How can a binder grip a surface where acidic, basic and greasy side chains lie side by side? This site on a cupin domain-containing protein from the Terrabacteria group mixes all three across strands and loops, and any polar group buried there needs a partner to replace the water it loses. The binder is a nanobody. All structures and binding effects described here are computed, and none has been measured.

Target sequence: MKIDFDAIPEERLEHFKDGEGCLVAKRYIDDSVTILNGYLEKGSSIGMHGHIGSTETVYVFKGVGKMICDGVEEPMTAGSVSYCPEGHTHSLVNTGDEPLYFMGVVPKVNGN

Starting nanobody: EVQLVESGGGLVQAGGSLRLSCVASGITLSKYGLAWYRQPPGNERDWVATIWDGGTEYADSVKGRFTVSRDNAKNTLYLQMNSLEPEDTATYYCWDYYHQIWGQGTLVTVSS

Structure prediction before any mutation:
Amino acid sequence: MKIDFDAIPEERLEHFKDGEGCLVAKRYIDDSVTILNGYLEKGSSIGMHGHIGSTETVYVFKGVGKMICDGVEEPMTAGSVSYCPEGHTHSLVNTGDEPLYFMGVVPKVNGN
Amino acid sequence: EVQLVESGGGLVQAGGSLRLSCVASGITLSKYGLAWYRQPPGNERDWVATIWDGGTEYADSVKGRFTVSRDNAKNTLYLQMNSLEPEDTATYYCWDYYHQIWGQGTLVTVSS
């Protein structure tokens, strides 16, 4: 099925997961998956958090940032993909001067 | 026939409280994700709060004053609004992330 993000209302998620600044996002949520399309404003981050009963894949399509994966920093630019397996932690940080645009996919995993 | 209906709005003095309800008919409210939005006069709809399987999220402007909750047996989403301020004046809408439908809105007016 196609998800029409143009029809999904925008959310301003300030200090998301105890991060800095603002995440501006549109989310689709069902019993199997959350799919997020959005951006981090300049100076913003999604705070460090873990995935229990789920995983997360992040695709960056514009901007400059980093993913902190279990305390290890990895650069994120256009075309970068970061995968957070179940039981691990991560934080997405905008390190650039422009918004960091990304899509996040958070499927639930069996055994949850 | 499928609809979300908000109620509980009205005129209240600053510092007061209201509880909003959103009742679904023709469908079961999504157990996966529900939100409240508000549209102040002459402005766009702003995100207020989300309740989902993993918890609750709030806009910074309402944290500590508003509480989102749900009663699955009554097919109802709630928003408890305390310590109301004139800036909270808006039409309040519920949103179902899965069914991607809006309620009709309920007007809250907070007088100084």

Numbering runs sequentially along each chain, without an antibody scheme. Every edit is made to the nanobody, and each round starts from the template, the best design so far.

Suppose round 1 changes glutamate 57 to aspartate, in CDR2, where the glutamate forms a salt bridge with target Arg27. Is that an upgrade?

Prediction: Yes, an upgrade, and this becomes the template. Asp57 keeps the bridge and rests against target Leu13, while binder Trp52 gains contact with target Ile29. The shorter acid probably fits this space better.

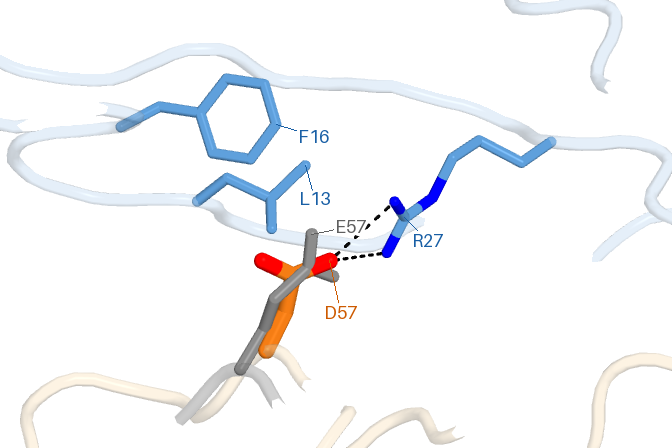
Glutamate 57 to aspartate, with the old side chain in gray, the new one in orange, and target Leu13, Phe16 and Arg27 in blue. Only one of the repeated predictions is pictured each time, with dashes for its possible hydrogen bonds; the text follows the consensus of the predictions, so the two can differ.

Round 2 combines tryptophan 52 to tyrosine with tyrosine 97 to threonine. Trp52 touches target Ile29; Tyr97, in CDR3, lies against target Glu11, Arg27 and Ile29 and hydrogen-bonds to Glu11. Should this pair be avoided?

Prediction: No, it boosts modelled binding, and both edits are kept. Tyr52 still touches Ile29, Thr97 hydrogen-bonds to that residue's backbone, and binder Trp47 now bonds to Glu11. Less bulk may let the nanobody settle against the strand, though neither edit is tested alone.

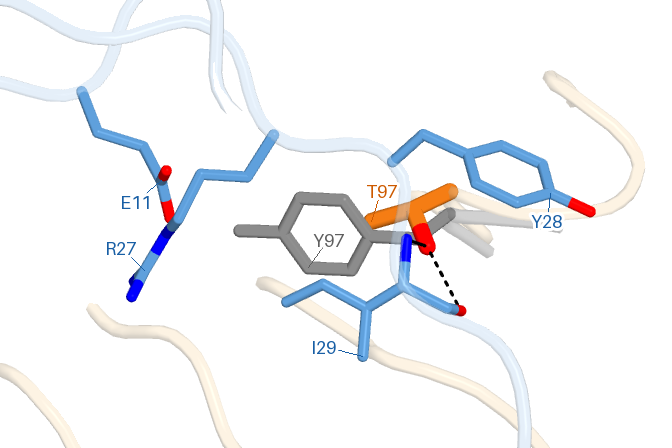
Tyrosine 97 to threonine, beside target Glu11, Arg27, Tyr28 and Ile29.

Which direction does affinity move in round 3, with aspartate 57 to glutamate? Asp57 touches target Leu13 and pairs with Arg27.

Prediction: Downward, so the template stands. Glu57 keeps both contacts and reaches target Phe16, but also approaches target Glu11. Repulsion between the acids plausibly outweighs the added packing.

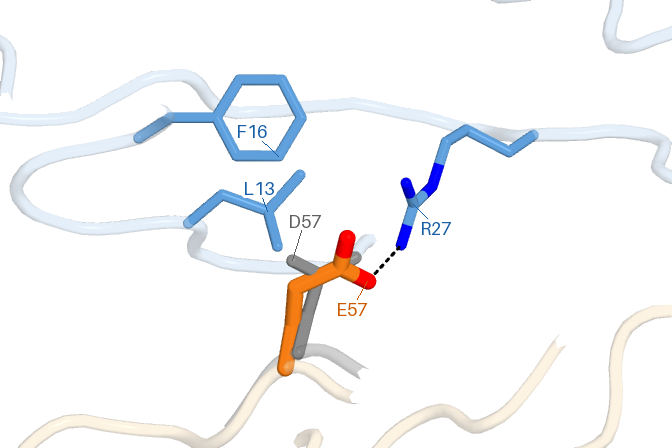
Aspartate 57 to glutamate, near target Leu13, Phe16 and Arg27.

Suppose round 4 brings tyrosine 32 to methionine and tryptophan 95 to isoleucine. Tyr32 in CDR1 leans on target Asp30, and Trp95 in CDR3 covers target Ile8 and Pro9. Does binding benefit?

Prediction: No, this is a large downgrade, and both edits are dropped. Met32 only grazes target Ile29, and Ile95 keeps Pro9 but loses Ile8. Binder Tyr98 gains target Met1, which apparently cannot make up for losing broad aromatic surfaces.

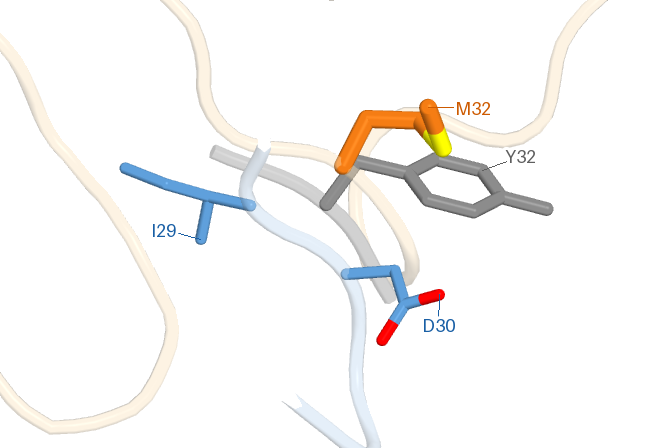
Tyrosine 32 to methionine, with target Ile29 and Asp30.

Asp53 in CDR2 forms a salt bridge with target Lys108. Should round 5's edit, aspartate 53 to tyrosine, be avoided?

Prediction: Yes, computed binding drops, and Asp53 stays. Tyr53 lies against the lysine, but a neutral ring seems a poor substitute for an opposite charge.

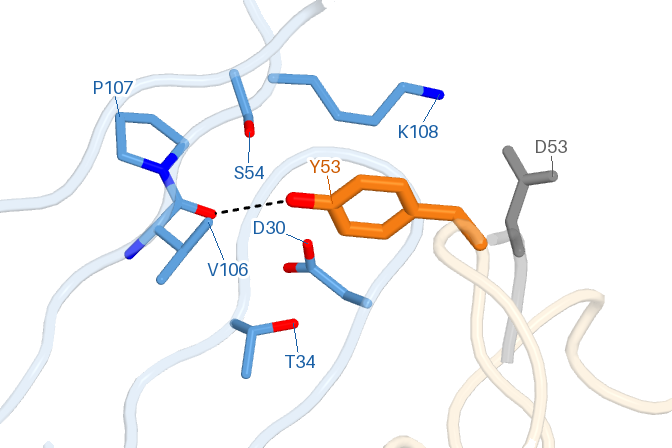
Aspartate 53 to tyrosine, among target residues including Asp30, Pro107 and Lys108.

Round 6 makes three edits: aspartate 53 to tryptophan, aspartate 57 to tryptophan and glutamine 100 to glutamate. The aspartates pair with target Lys108 and Arg27, while Gln100 in CDR3 skims target Ile3, Asp4, Ala7 and Ile8. Which way does affinity go?

Prediction: Steeply downward, leaving the template unchanged. No reliable bound arrangement emerges, so new contacts cannot be read. Replacing both bridging acids with bulky rings is a likely cause.

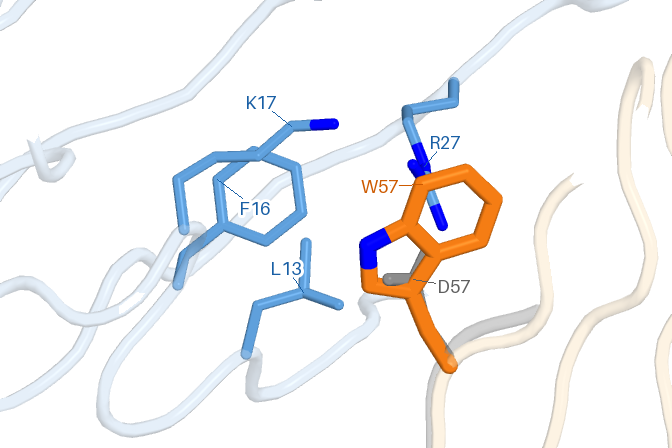
Aspartate 57 to tryptophan, overlaid on the template's pose near target Leu13, Phe16, Lys17 and Arg27.

Suppose round 7 changes threonine 97 to serine and glutamine 100 to arginine. Thr97 bonds to the backbone of target Ile29, and Gln100 brushes the target's N-terminal segment. Is that an improvement?

Prediction: No, a downgrade, and neither edit is kept. Ser97 loses the bond and only skims the strand, while Arg100 grazes target Met1, Lys2 and Asp4 without a salt bridge. Neither seems to find a firm partner, but their effects cannot be separated.

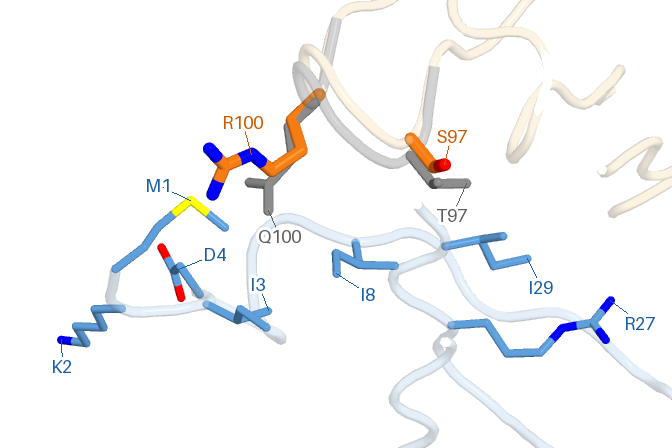
Threonine 97 to serine and glutamine 100 to arginine, with target residues including Met1, Lys2, Asp4 and Ile29.

Round 8 pairs aspartate 57 to leucine with glutamine 100 to leucine. Asp57 meets target Leu13 and Arg27, and Gln100 sits loosely by target Ala7 and Ile8. Are these edits to avoid?

Prediction: Yes, expected binding falls sharply, and the template stays. The variant has no dependable placement on the target. Leucine cannot pair with Arg27's charge, which may explain much of the loss.

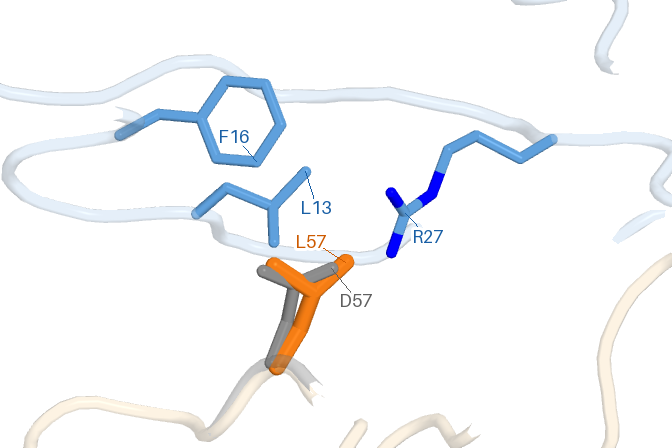
Aspartate 57 to leucine, laid onto the template's pose beside target Leu13, Phe16 and Arg27.

Where does affinity head in round 9, with threonine 28 to isoleucine, aspartate 57 to leucine and threonine 97 to glycine? Thr28 in CDR1 has no lasting target contact, Asp57 bridges to target Arg27, and Thr97 bonds to target Ile29.

Prediction: Far downward, and all three are discarded. Again the bound arrangement is uncertain. The leucine shared with round 8 is a suspect, though it is not isolated here.

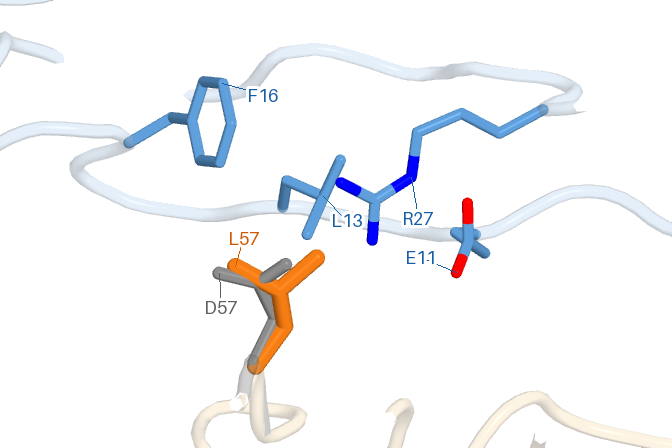
Aspartate 57 to leucine, superimposed on the template's pose with target Glu11, Leu13, Phe16 and Arg27.

Suppose round 10 introduces tyrosine 32 to histidine, alanine 59 to serine and tyrosine 98 to serine. Tyr32 touches target Asp30, Ala59 in CDR2 grazes target Arg12, and Tyr98 in CDR3 rests on target Tyr28 and Asp30. Is this an upgrade?

Prediction: No, more of a wash, so the template is retained. His32 keeps Asp30 and adds a hydrogen bond to target Asp31, Ser59 makes no steady contact, and Ser98 keeps only Tyr28. Gains and losses may cancel.

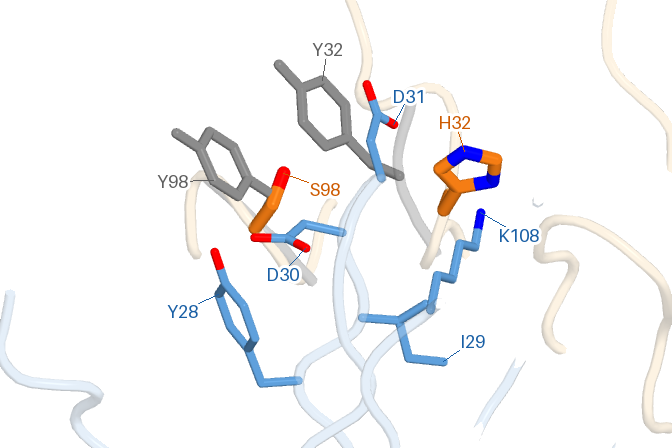
Tyrosine 32 to histidine and tyrosine 98 to serine, near target Tyr28, Asp30 and Asp31.

Should round 11's combination, aspartate 57 to glutamate and tyrosine 98 to leucine, be avoided? Asp57 contacts target Leu13 and Arg27, and Tyr98 contacts target Tyr28 and Asp30.

Prediction: Yes, modelled binding drops greatly, and the pair is set aside. Glu57 keeps those contacts but again nears target Glu11. Leu98 holds only Tyr28, and binder Thr97 trades its backbone bond for contact with that tyrosine. Charge repulsion and a shifted CDR3 may compound each other.

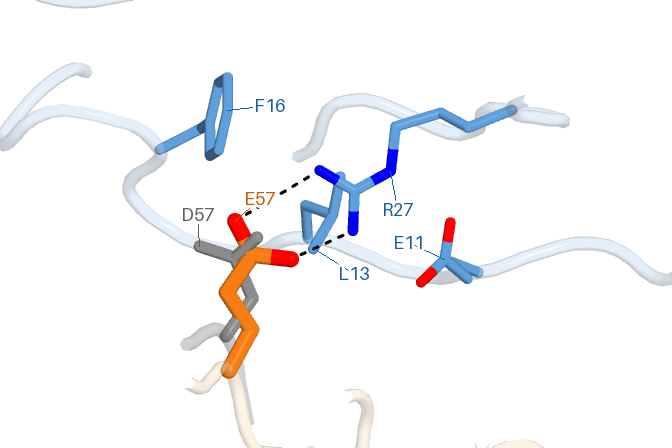
Aspartate 57 to glutamate, with target Glu11, Leu13, Phe16 and Arg27.

Round 12 changes tyrosine 52 to histidine and threonine 97 to isoleucine. Both old residues meet target Ile29, Tyr52 by packing and Thr97 by a hydrogen bond. Which direction does affinity move?

Prediction: Essentially nowhere, and the template stays put too. His52 still touches Ile29, while Ile97 lies against target Tyr28 and Ile29. Packing may compensate for the lost bond, which suggests that the bond is dispensable.

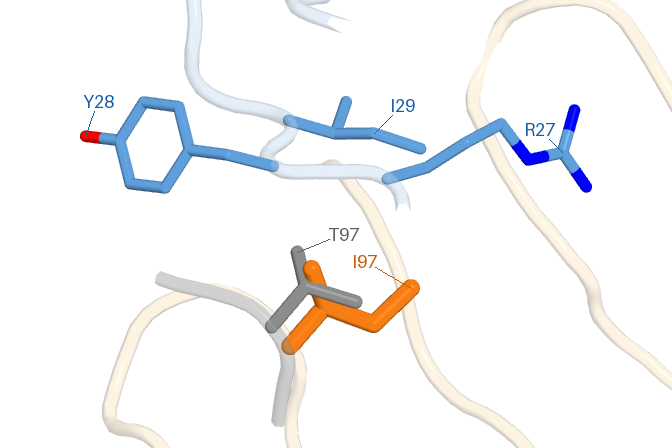
Threonine 97 to isoleucine, beside target Arg27, Tyr28 and Ile29.

Suppose round 13 takes glycine 33 to proline and tyrosine 98 to histidine. Gly33 in CDR1 shares a backbone-to-backbone hydrogen bond with target Ile29, and Tyr98 lies on target Tyr28 and Asp30. Is that a step up?

Prediction: No, a large step down, and neither edit survives. Pro33 touches Ile29, but proline has no backbone NH to donate. His98 loses steady contact, and both the Asp53 salt bridge and the Thr97 bond vanish from the binder, although its Lys31 pairs with target Asp31. Such scattered changes suggest a shifted interface.

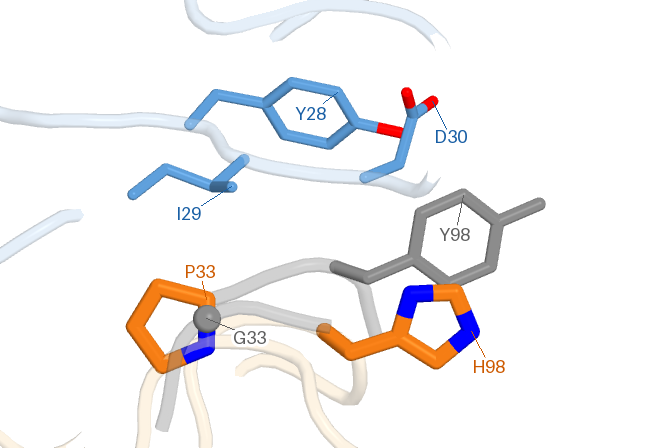
Tyrosine 98 to histidine and glycine 33 to proline, with target Tyr28, Ile29 and Asp30.

Round 14 edits CDR3: threonine 97 to glycine, histidine 99 to asparagine and glutamine 100 to tyrosine. Thr97 bonds to target Ile29, His99 has no steady partner, and Gln100 skims the target's N-terminal segment. Should this set be avoided?

Prediction: No, it boosts computed binding and becomes the template. Tyr100 lies against target Asp4, Ala7 and Ile8 and hydrogen-bonds to Asp4's backbone. Gly97 just grazes target Tyr28, Asn99 stays unengaged, and binder Tyr98 exchanges target Asp30 for Met1. The new ring and hydroxyl offer a plausible explanation, but the credit belongs to the set.

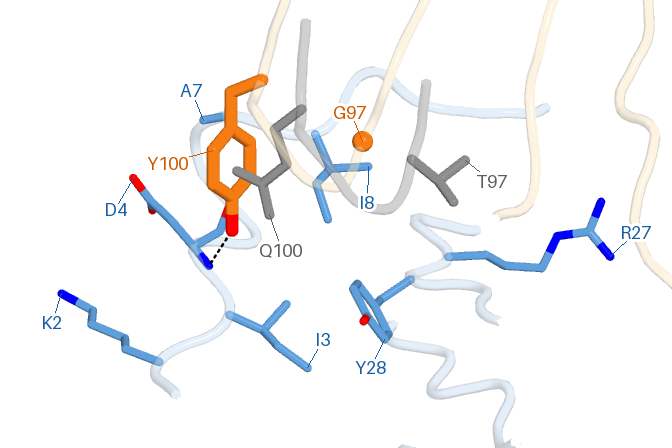
Glutamine 100 to tyrosine and threonine 97 to glycine, with target residues including Asp4, Ala7, Ile8 and Tyr28.

Which way does affinity move when round 15 changes only aspartate 57 to leucine? Asp57 still touches target Leu13 and bridges to Arg27.

Prediction: Sharply downward, so Asp57 remains. No convincing complex forms in the model, and this time the leucine alone is responsible. Despite its greasy neighbor, this position appears to need a charge partner for Arg27.

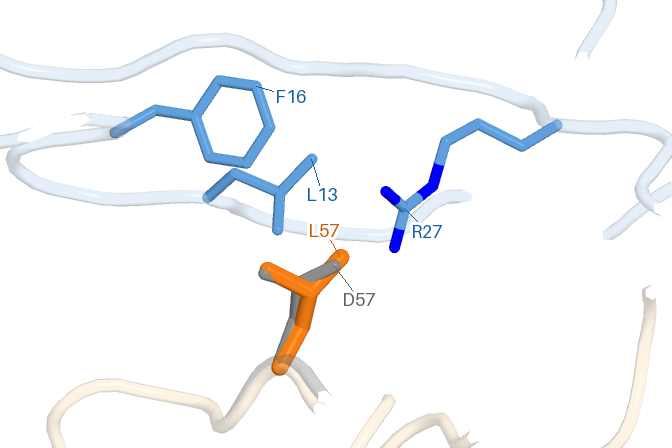
Aspartate 57 to leucine, placed on the template's pose near target Leu13, Phe16 and Arg27.

Suppose round 16 changes aspartate 53 to alanine and glycine 97 to aspartate. Asp53 pairs with target Lys108, and Gly97 lightly brushes target Tyr28. Is that an upgrade?

Prediction: No, a severe downgrade, and the template holds. Without a trustworthy pose, the cause is conjecture: alanine cannot form the salt bridge, and Asp97 may bring unwelcome charge toward target Glu11.

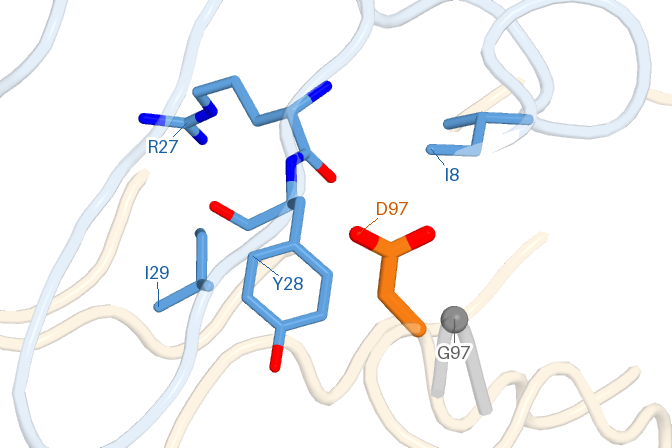
Glycine 97 to aspartate, overlaid on the template's pose with target Ile8, Arg27, Tyr28 and Ile29.

Round 17 combines glycine 33 to arginine with aspartate 57 to glutamate. Gly33 bonds to the backbone of target Ile29, and Asp57 meets target Leu13 and Arg27. Should the combination be avoided?

Prediction: Yes, expected binding drops, and neither edit is adopted. Arg33 forms a salt bridge with target Glu11 and touches Ile29 without the backbone bond, while Glu57 keeps its partners but crowds Glu11 with like charge. Binder Lys31 and Trp47 lose hydrogen bonds to target Asp31 and Glu11, and binder Tyr98 leaves target Met1. Since Glu57 is unfavorable by itself in round 3, arginine's share is unclear.

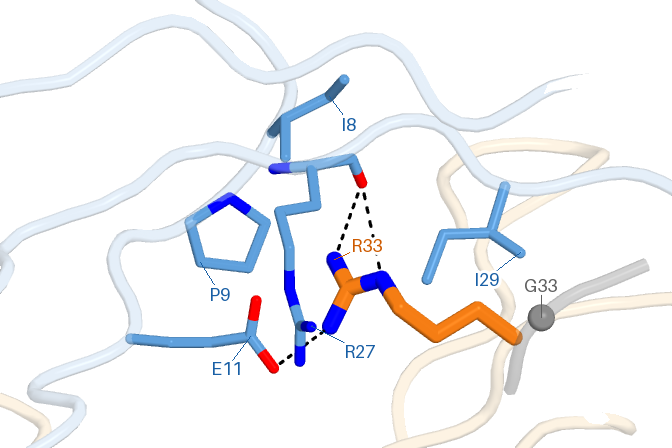
Glycine 33 to arginine, among target Ile8, Pro9, Glu11, Arg27 and Ile29.

The best design overall is the template from round 14, predicted to bind far better than the start and modelled with a confident interface. It carries tryptophan 52 to tyrosine, glutamate 57 to aspartate, tyrosine 97 to glycine, histidine 99 to asparagine and glutamine 100 to tyrosine.

Final nanobody: EVQLVESGGGLVQAGGSLRLSCVASGITLSKYGLAWYRQPPGNERDWVATIYDGGTDYADSVKGRFTVSRDNAKNTLYLQMNSLEPEDTATYYCWDGYNYIWGQGTLVTVSS

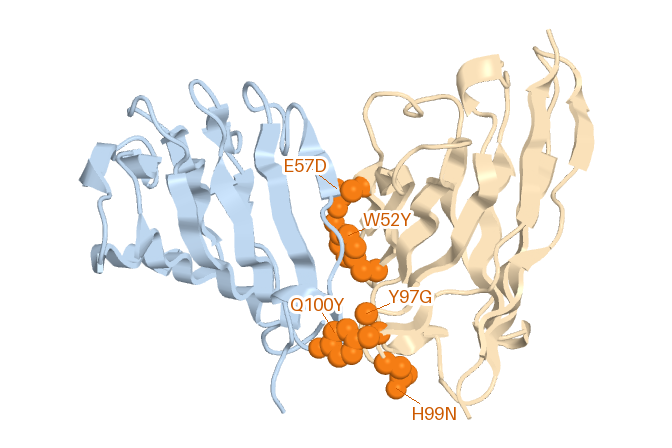
The whole final complex, with the target in pale blue, the binder in pale orange, and side chains that differ from the start as orange spheres.

Against this target, the predictions most clearly favor two short acids in CDR2: Asp53 for target Lys108 and Asp57 for target Arg27. The favored design also covers the target's N-terminal stretch with aromatic rings, placing Tyr100 against Asp4, Ala7 and Ile8, Trp95 over Ala7 through Pro9, and Tyr98 between Met1 and Tyr28. In CDR1, Lys31 and Gly33 pair backbone to backbone with target Asp31 and Ile29, while Tyr32 rests on target Asp30. Binder Tyr37, Trp47, Thr50, Asp60 and Trp102 line target Pro9 through His15, though no edit tests them.

Within combined edits, the predictions tolerate histidine at binder positions 32 and 52, serine at 98, and glycine, threonine or isoleucine at 97. They disfavor removing either CDR2 acid or lengthening Asp57 toward target Glu11. Less certainly, because those edits never come alone, they also disfavor replacing Gly33, shrinking Trp95 or putting an acid at position 97.